# A nanobody along the strand edge of a DUF1080 protein

Let's begin with the surface our nanobody covers: an exposed strand, a hydrophobic patch beside it, and neighbouring loops that carry both positive and negative charges. It belongs to a DUF1080 domain-containing protein from Bacteroidales.

Here is the target: MKKTIGIMTLALATTMVTYAQSFKETFDANSLEWTECAYESNSGTAIIDGGKMTIISKGENKGLGIALTALSGVATKVGANTFFETHCYAPLDVQKPFKIRTHVNIQKLASDRTTGLVFNYKDGGNFYCFNFNNEMVRFERHVDGAVVGVIQQGVIWKDKKKVDQEWELISDGQVLTFIVDGIQILKVRYMPLEYTGFGYYTFGKQELAVDDVEFIQL

And here is the starting nanobody: EVQLLESGGGEVQPGGSLRLSCAASGFTFSDYDMSWYRQAPGKQREWVSTISSDGSPYYAESVKGRFTISRDNAKNTLYLQMSSLRAEDTAVYYCARHEDRGPFFLIYETFLVWGQGTLVTVKP

Here is the predicted structure of the unmutated complex.
Amino acid sequence: MKKTIGIMTLALATTMVTYAQSFKETFDANSLEWTECAYESNSGTAIIDGGKMTIISKGENKGLGIALTALSGVATKVGANTFFETHCYAPLDVQKPFKIRTHVNIQKLASDRTTGLVFNYKDGGNFYCFNFNNEMVRFERHVDGAVVGVIQQGVIWKDKKKVDQEWELISDGQVLTFIVDGIQILKVRYMPLEYTGFGYYTFGKQELAVDDVEFIQL
Amino acid sequence: EVQLLESGGGEVQPGGSLRLSCAASGFTFSDYDMSWYRQAPGKQREWVSTISSDGSPYYAESVKGRFTISRDNAKNTLYLQMSSLRAEDTAVYYCARHEDRGPFFLIYETFLVWGQGTLVTVKP
Repeated sequence: MKKTIGIMTLALATTMVTYAQSFKETFDANSLEWTECAYESNSGTAIIDGGKMTIISKGENKGLGIALTALSGVATKVGANTFFETHCYAPLDVQKPFKIRTHVNIQKLASDRTTGLVFNYKDGGNFYCFNFNNEMVRFERHVDGAVVGVIQQGVIWKDKKKVDQEWELISDGQVLTFIVDGIQILKVRYMPLEYTGFGYYTFGKQELAVDDVEFIQL
Repeated sequence: EVQLLESGGGEVQPGGSLRLSCAASGFTFSDYDMSWYRQAPGKQREWVSTISSDGSPYYAESVKGRFTISRDNAKNTLYLQMSSLRAEDTAVYYCARHEDRGPFFLIYETFLVWGQGTLVTVKP
């Protein structure tokens, strides 16, 4: 018994191998202790029930202005449009190759709302994300509340309502790759990963249902 | 061998119209999403319009309402009807075939199959 089992170093191990170690969150319970995280204006909810996690962001605007300075790097919107509602700590060594696979349902793809993955999450001002709307997919690096790096690509989705998708995030140690339905949609070369915080990006008036997520150490 | 051959370019006055054609061969044309791109002198190639294999059209915001993409699968031909032309529409126009047949297409995909281009000049 070998092939997909991975590598065992144990005497008499059976089993195996560079067999990827994996953990799958099915949302039958809150197995990874997902938190609900509201940015200042608290514009959404995340609920685990019925074998899924449903994340709803309301997209409400706030009364406070948006503070942005070139060097303090503060680009975090103050107010209604939070992009991160909940997170867990991925059971991965993020400095080794890994894959995260998740199955989601997106209520609507439109220019005024985004969805995606949050990873390398330290706190609400320090994380990476892959996110997209119906026009653009982006990688964003957030440092101390500011977006300090953006890589983006134009995308057009053929289906825009109640869309089932499989997302994969793959790190091979040199490259981060975001894959939708088996097709590479964006690739980023060499971004150091330090933190295991992981969640889902929502911005604008968006509903995302997460059916499962699987963390695979390669 | 896959070939895409554009034609129909030329000079036109502002506000005028042109129809571009792209003759395709060497593949099953009806199976593929097809696009027009353009490149003005000194600029990067930019997406203009796509028509999916099922006939659904998509347009860049800069050309929406002025350009119409269409396809004739029986003739293996892609079309771009351009109207209300402006000086900023001056460019070499390229026909392209997408390699991605999934639920989306990427505008700046690395592995598009390209034609040789046809020049459109909108006179001042």

Numbering is sequential along each chain, with no antibody scheme. Every structure is computed, and each mutation's effect is inferred from those models rather than measured.

The binder's CDR3 pairs backbone to backbone with target G154, I156 and K158, while CDR1, CDR2 and the framework add side-chain contacts. Each variant is built from the best design so far and compared with it.

## F105→I

What F105→I produces is tighter predicted binding. Either residue at this CDR3 position pairs with the backbone of target I156 and rests against that residue, but isoleucine also reaches target K158. Elsewhere, binder T50 meets target I156 and binder R101 meets target I183, while binder L106 leaves target V155. A β-branched side chain may suit this strand-like stretch. We keep it.

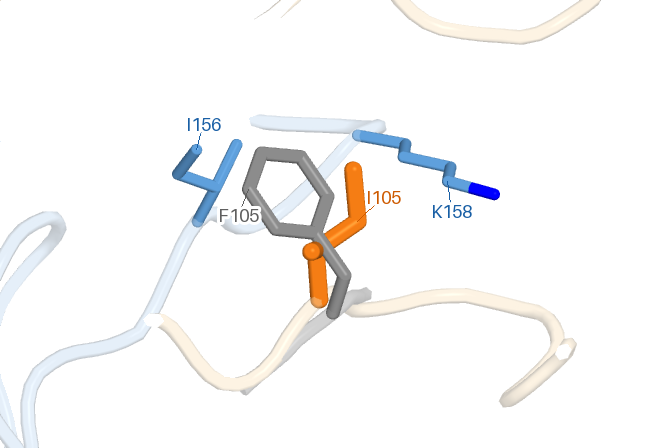
F105→I, with the old side chain gray, the new one orange, and target I156 and K158 blue. Each close-up shows one of several predicted models, with close polar atoms joined by dashes; the description keeps to bonds found in a majority of the models.

## S52→G

Swapped into the best design so far, S52→G does not appreciably alter predicted binding. Neither serine nor glycine makes a consistent target contact from this spot in CDR2, so there is presumably little to lose. Serine stays.

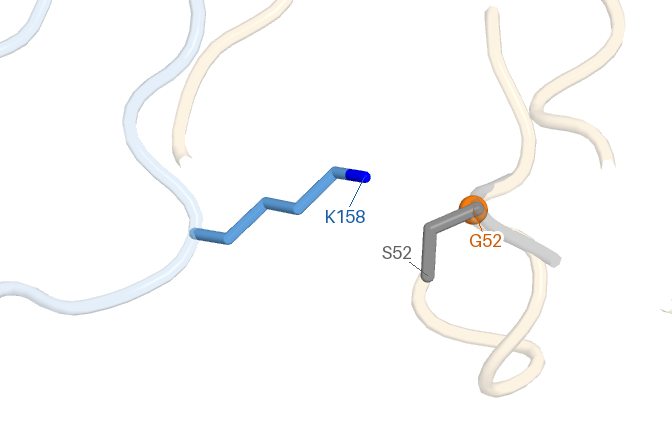
S52→G, shown with target K158.

## Y58→L

Y58→L, in CDR2, is likely detrimental to binding in the model. Leucine still touches target I156, so the contacts alone don't explain the drop. Perhaps the broad aromatic ring covers that residue better. We retain tyrosine.

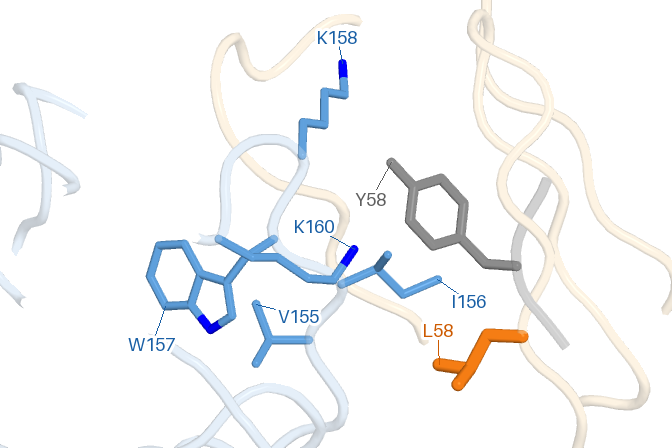
Y58→L, with target residues including I156, K158 and K160.

## T50→E/I107→K

If the binder carries T50→E/I107→K, it is predicted to bind far less strongly. Beforehand, T50 in CDR2 and I107 in CDR3 both lean on target I156, and I107 also pairs with target G154. Afterwards, the binder cannot be placed reliably, so we have no new contacts to read. Charges around a hydrophobic side chain are plausibly costly, but we can't apportion the blame. Both mutations are dropped.

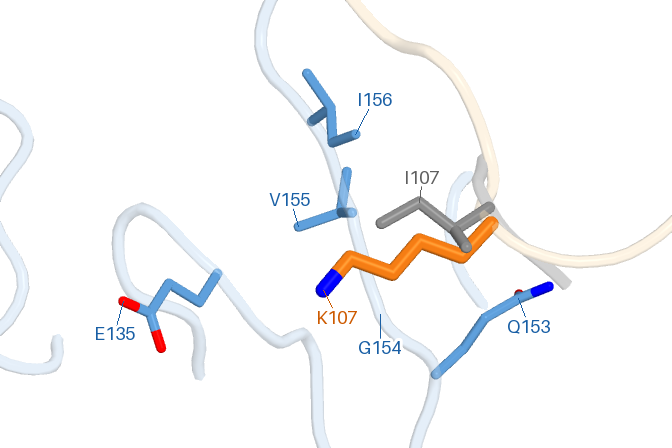
I107→K, with target E135 and Q153 through I156.

## P103→R

What P103→R brings to CDR3 is tighter modelled binding. Arginine preserves proline's backbone hydrogen bond with target K158. It adds salt bridges to target D159 and D181, plus a hydrogen bond to the backbone of target D164. A long, positive side chain seems well matched to this acidic corner, and we carry it forward.

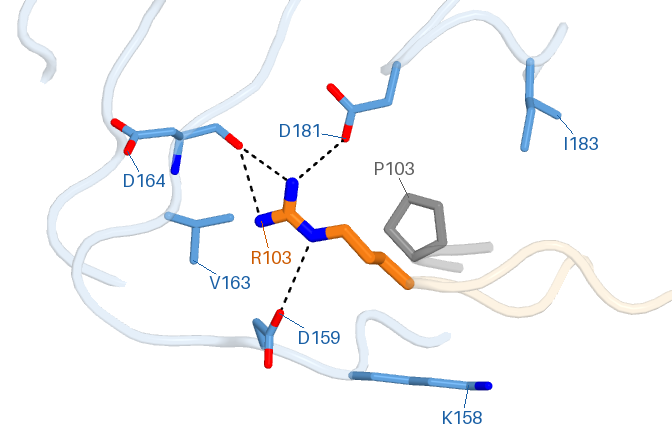
P103→R, with target residues including K158, D159, D164 and D181.

## F104→D

Introduced into the best design so far, F104→D severely impairs predicted binding. This CDR3 phenylalanine nestles among target V155, W157, I183 and I185. With aspartate, no trustworthy arrangement of the complex emerges. The likely reason is that a small, charged group neither covers this hydrophobic patch nor tolerates burial there. Phenylalanine remains.

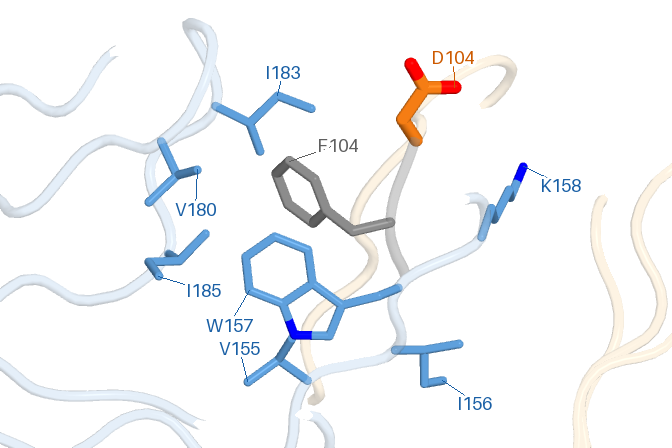
F104→D, with target residues including V155, W157, I183 and I185.

## Y108→F

Y108→F is likely neutral for binding, according to the prediction. This CDR3 residue hydrogen-bonds to target Q153 through its backbone, before and after, which suggests the hydroxyl is dispensable. The best design so far is unchanged.

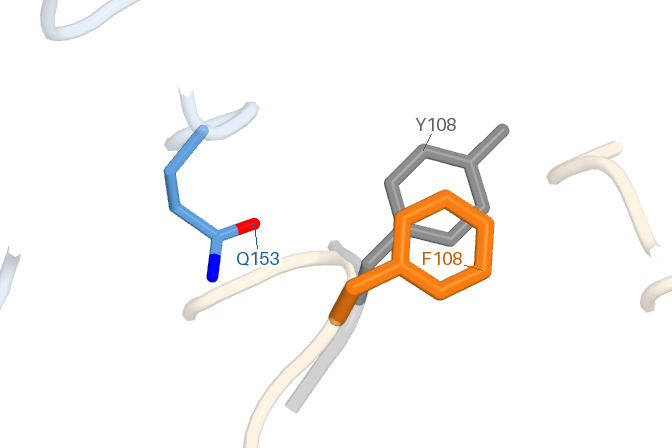
Y108→F, shown with target Q153.

## I107→L/Y108→F

If we make I107→L/Y108→F in CDR3, the nanobody is expected to bind more strongly. Leucine, like isoleucine, pairs with target G154 and lies against G154 and I156, and binder F108 keeps the backbone bond to target Q153. Framework W47 comes back into contact with target I156, while binder R103 loses its salt bridge to target D159.

Because Y108→F alone changes little, the gain points to leucine, by itself or together with phenylalanine. A subtly better fit is plausible, though the contacts hardly show it. Both mutations go forward.

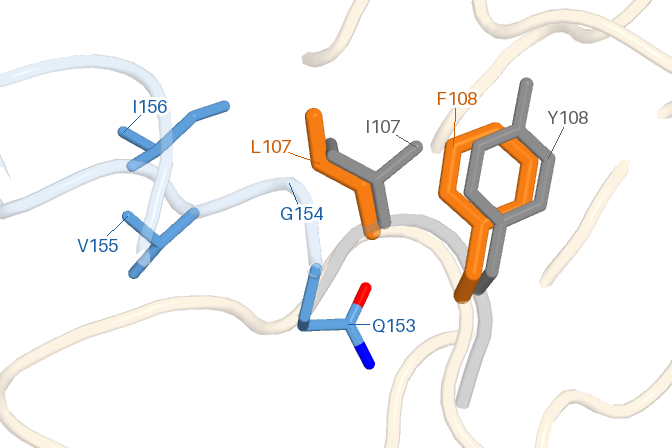
I107→L/Y108→F, with target Q153, G154, V155 and I156.

## L106→N/F108→I

What L106→N/F108→I produces is much weaker predicted binding. In CDR3, leucine's packing against target Q153 and I185 gives way to asparagine's hydrogen bonds with the backbone of target Q184 and I185. Binder I108 touches target Q153 but lacks the backbone bond, and binder D100 replaces R101 against target I183. The new polar bonds may not repay the cost of shedding water, though either mutation could be responsible. We take neither.

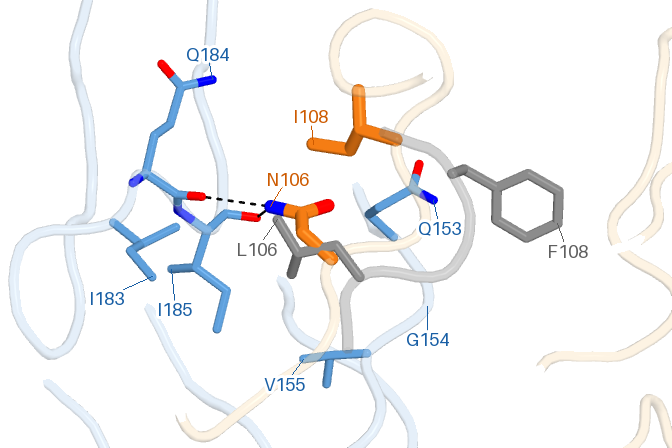
L106→N/F108→I, with target residues including Q153, Q184 and I185.

## L106→W

Placed in the best design so far, L106→W sharply impairs computed binding. Tryptophan still contacts target Q153 and I185 and adds V155, while binder Y58 reaches target K160. But look along CDR3: R101 leaves target I183, R103 loses its bond to target D164, and F108 loses its bond to target Q153. The bulky ring probably pushes the loop out of position. Leucine stays.

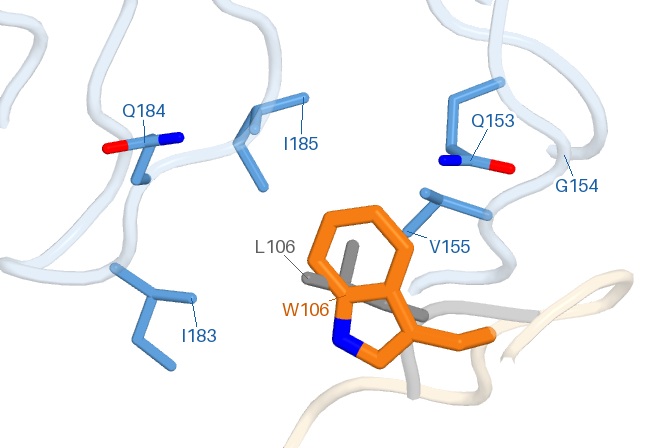
L106→W, with target residues including Q153, V155 and I185.

## R103→W

R103→W is predicted to be highly detrimental to binding. Tryptophan maintains the backbone pairing with target K158, lies against target W157, K162 and D181, and hydrogen-bonds to D181. Binder L106 also picks up target V155. Gone, however, are the salt bridge to target D181 and the bond to target D164. Extra packing apparently cannot replace those, so we keep arginine.

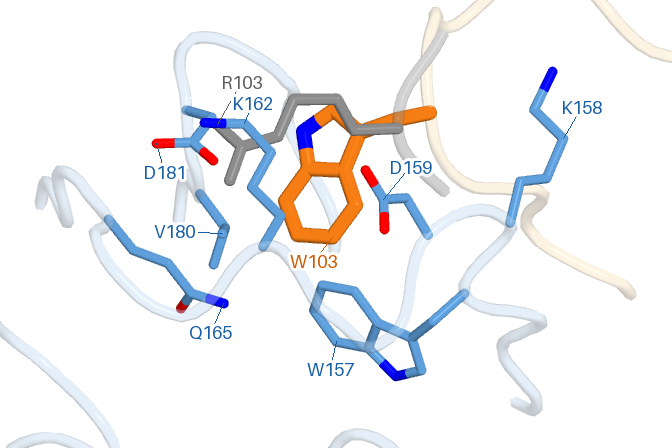
R103→W, with target residues including W157, K158, K162 and D181.

## Y58→I

If CDR2 is edited by Y58→I, the binder is expected to hold the target less strongly. Isoleucine still meets target I156, but framework W47 no longer does. Since leucine also falls short here, the common cause may be the loss of tyrosine's ring and reach. Tyrosine keeps its place.

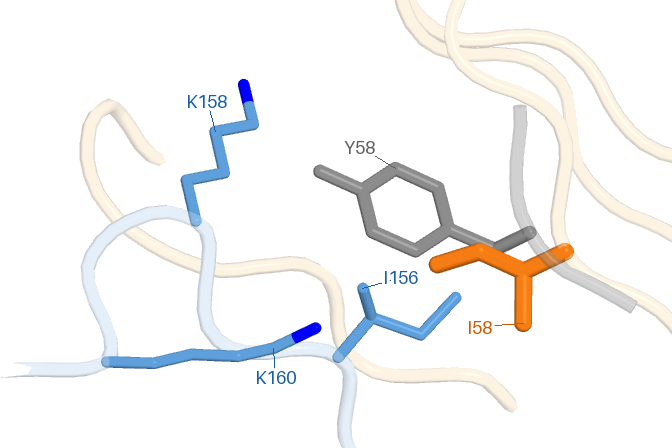
Y58→I, with target I156, K158 and K160.

## R101→K/F104→Y

What R101→K/F104→Y yields in CDR3 is essentially unaltered predicted binding. Lysine gives up arginine's contact with target I183. Tyrosine covers the same hydrophobic patch as phenylalanine and adds hydrogen bonds to the backbone of target V180 and I183. Nearby, binder D100 meets target I183, binder L106 meets target V155, and the backbone of binder L107 bonds to target Q153. Gains and losses may cancel, or both mutations may be harmless. Neither is adopted.

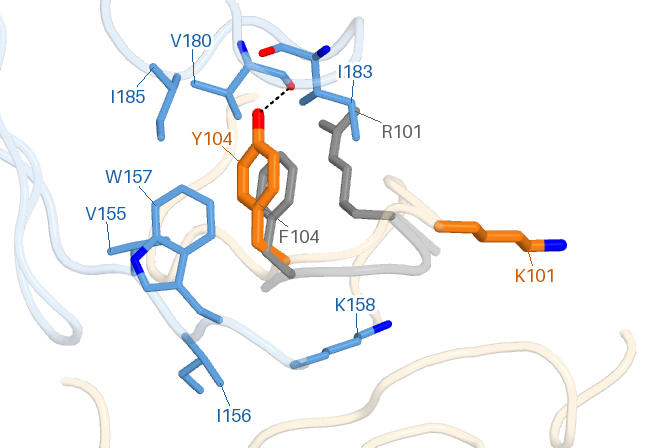
R101→K/F104→Y, with target residues including W157, V180 and I183.

## R103→Q

Swapped into the best design so far, R103→Q impairs modelled binding. Glutamine retains the backbone pairing with target K158, but loses arginine's links to target D181 and D164. Framework W47 also slips off target I156. Being polar seems insufficient here without arginine's charge and length. Arginine stays.

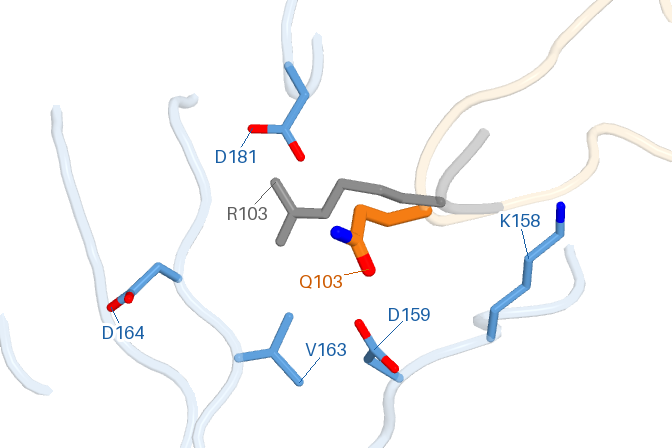
R103→Q, with target residues including K158, D164 and D181.

## D33→N/F108→V

D33→N/F108→V is, by prediction, very detrimental to binding. In CDR1, aspartate's salt bridge to target K158 dwindles to a glancing contact from asparagine. In CDR3, valine keeps the backbone bond to target Q153 and also rests against it, while R103 recovers its salt bridge to target D159. The missing charge at binder position 33 is the natural suspect, but neither mutation is tested alone. Both are set aside.

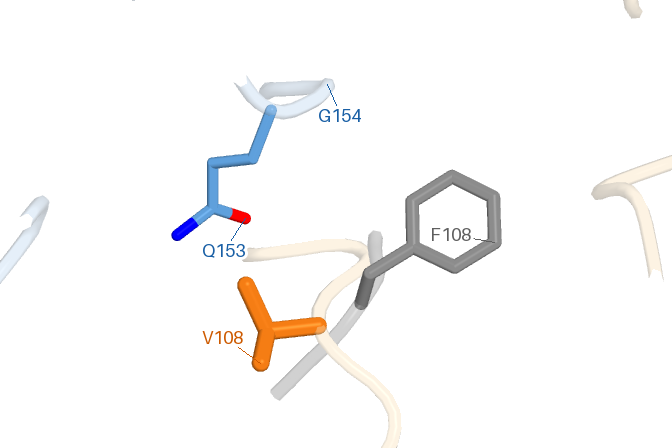
F108→V, with target Q153 and G154.

## F105→I/P103→R/I107→L/Y108→F

The best design overall carries these four mutations. It is predicted to bind far better than the start, and its interface is modelled with confidence.

Here is its sequence: EVQLLESGGGEVQPGGSLRLSCAASGFTFSDYDMSWYRQAPGKQREWVSTISSDGSPYYAESVKGRFTISRDNAKNTLYLQMSSLRAEDTAVYYCARHEDRGRFILLFETFLVWGQGTLVTVKP

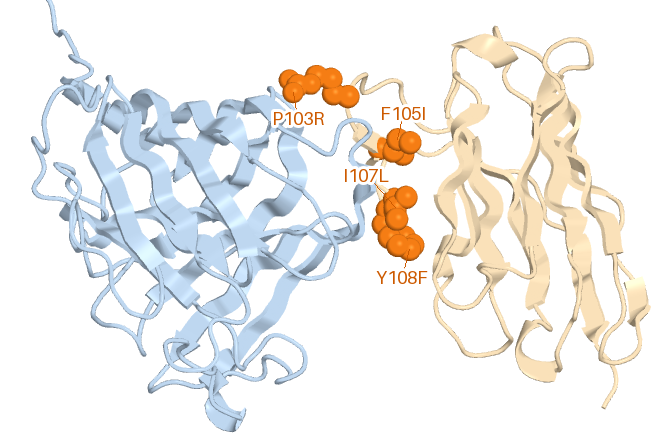
The whole final complex, with the target pale blue, the binder pale orange, and the side chains that differ from the start as orange spheres.

So what does this target want? The predictions favor a CDR3 whose backbone, from position 102 to 108, hydrogen-bonds along target Q153 to K158. They favor arginine at binder 103, reaching target D181 and D164, and an aromatic ring at binder 104, over the patch around target W157 and I183. Next come medium-sized hydrophobic residues: isoleucine at 105 and leucine at 106 and 107. Position 108 works through its backbone and accepts tyrosine or phenylalanine where the two are compared directly.

Outside CDR3, the preferred design surrounds target I156 with binder W47, T50 and Y58, and sets binder D33 opposite target K158.

The predictions argue against aspartate at binder 104, tryptophan at 106, tryptophan or glutamine in place of R103, and leucine or isoleucine at 58. More tentatively, since the evidence comes from paired mutations, they disfavor charges at 50 and 107, asparagine at 33 or 106, and β-branched residues at 108.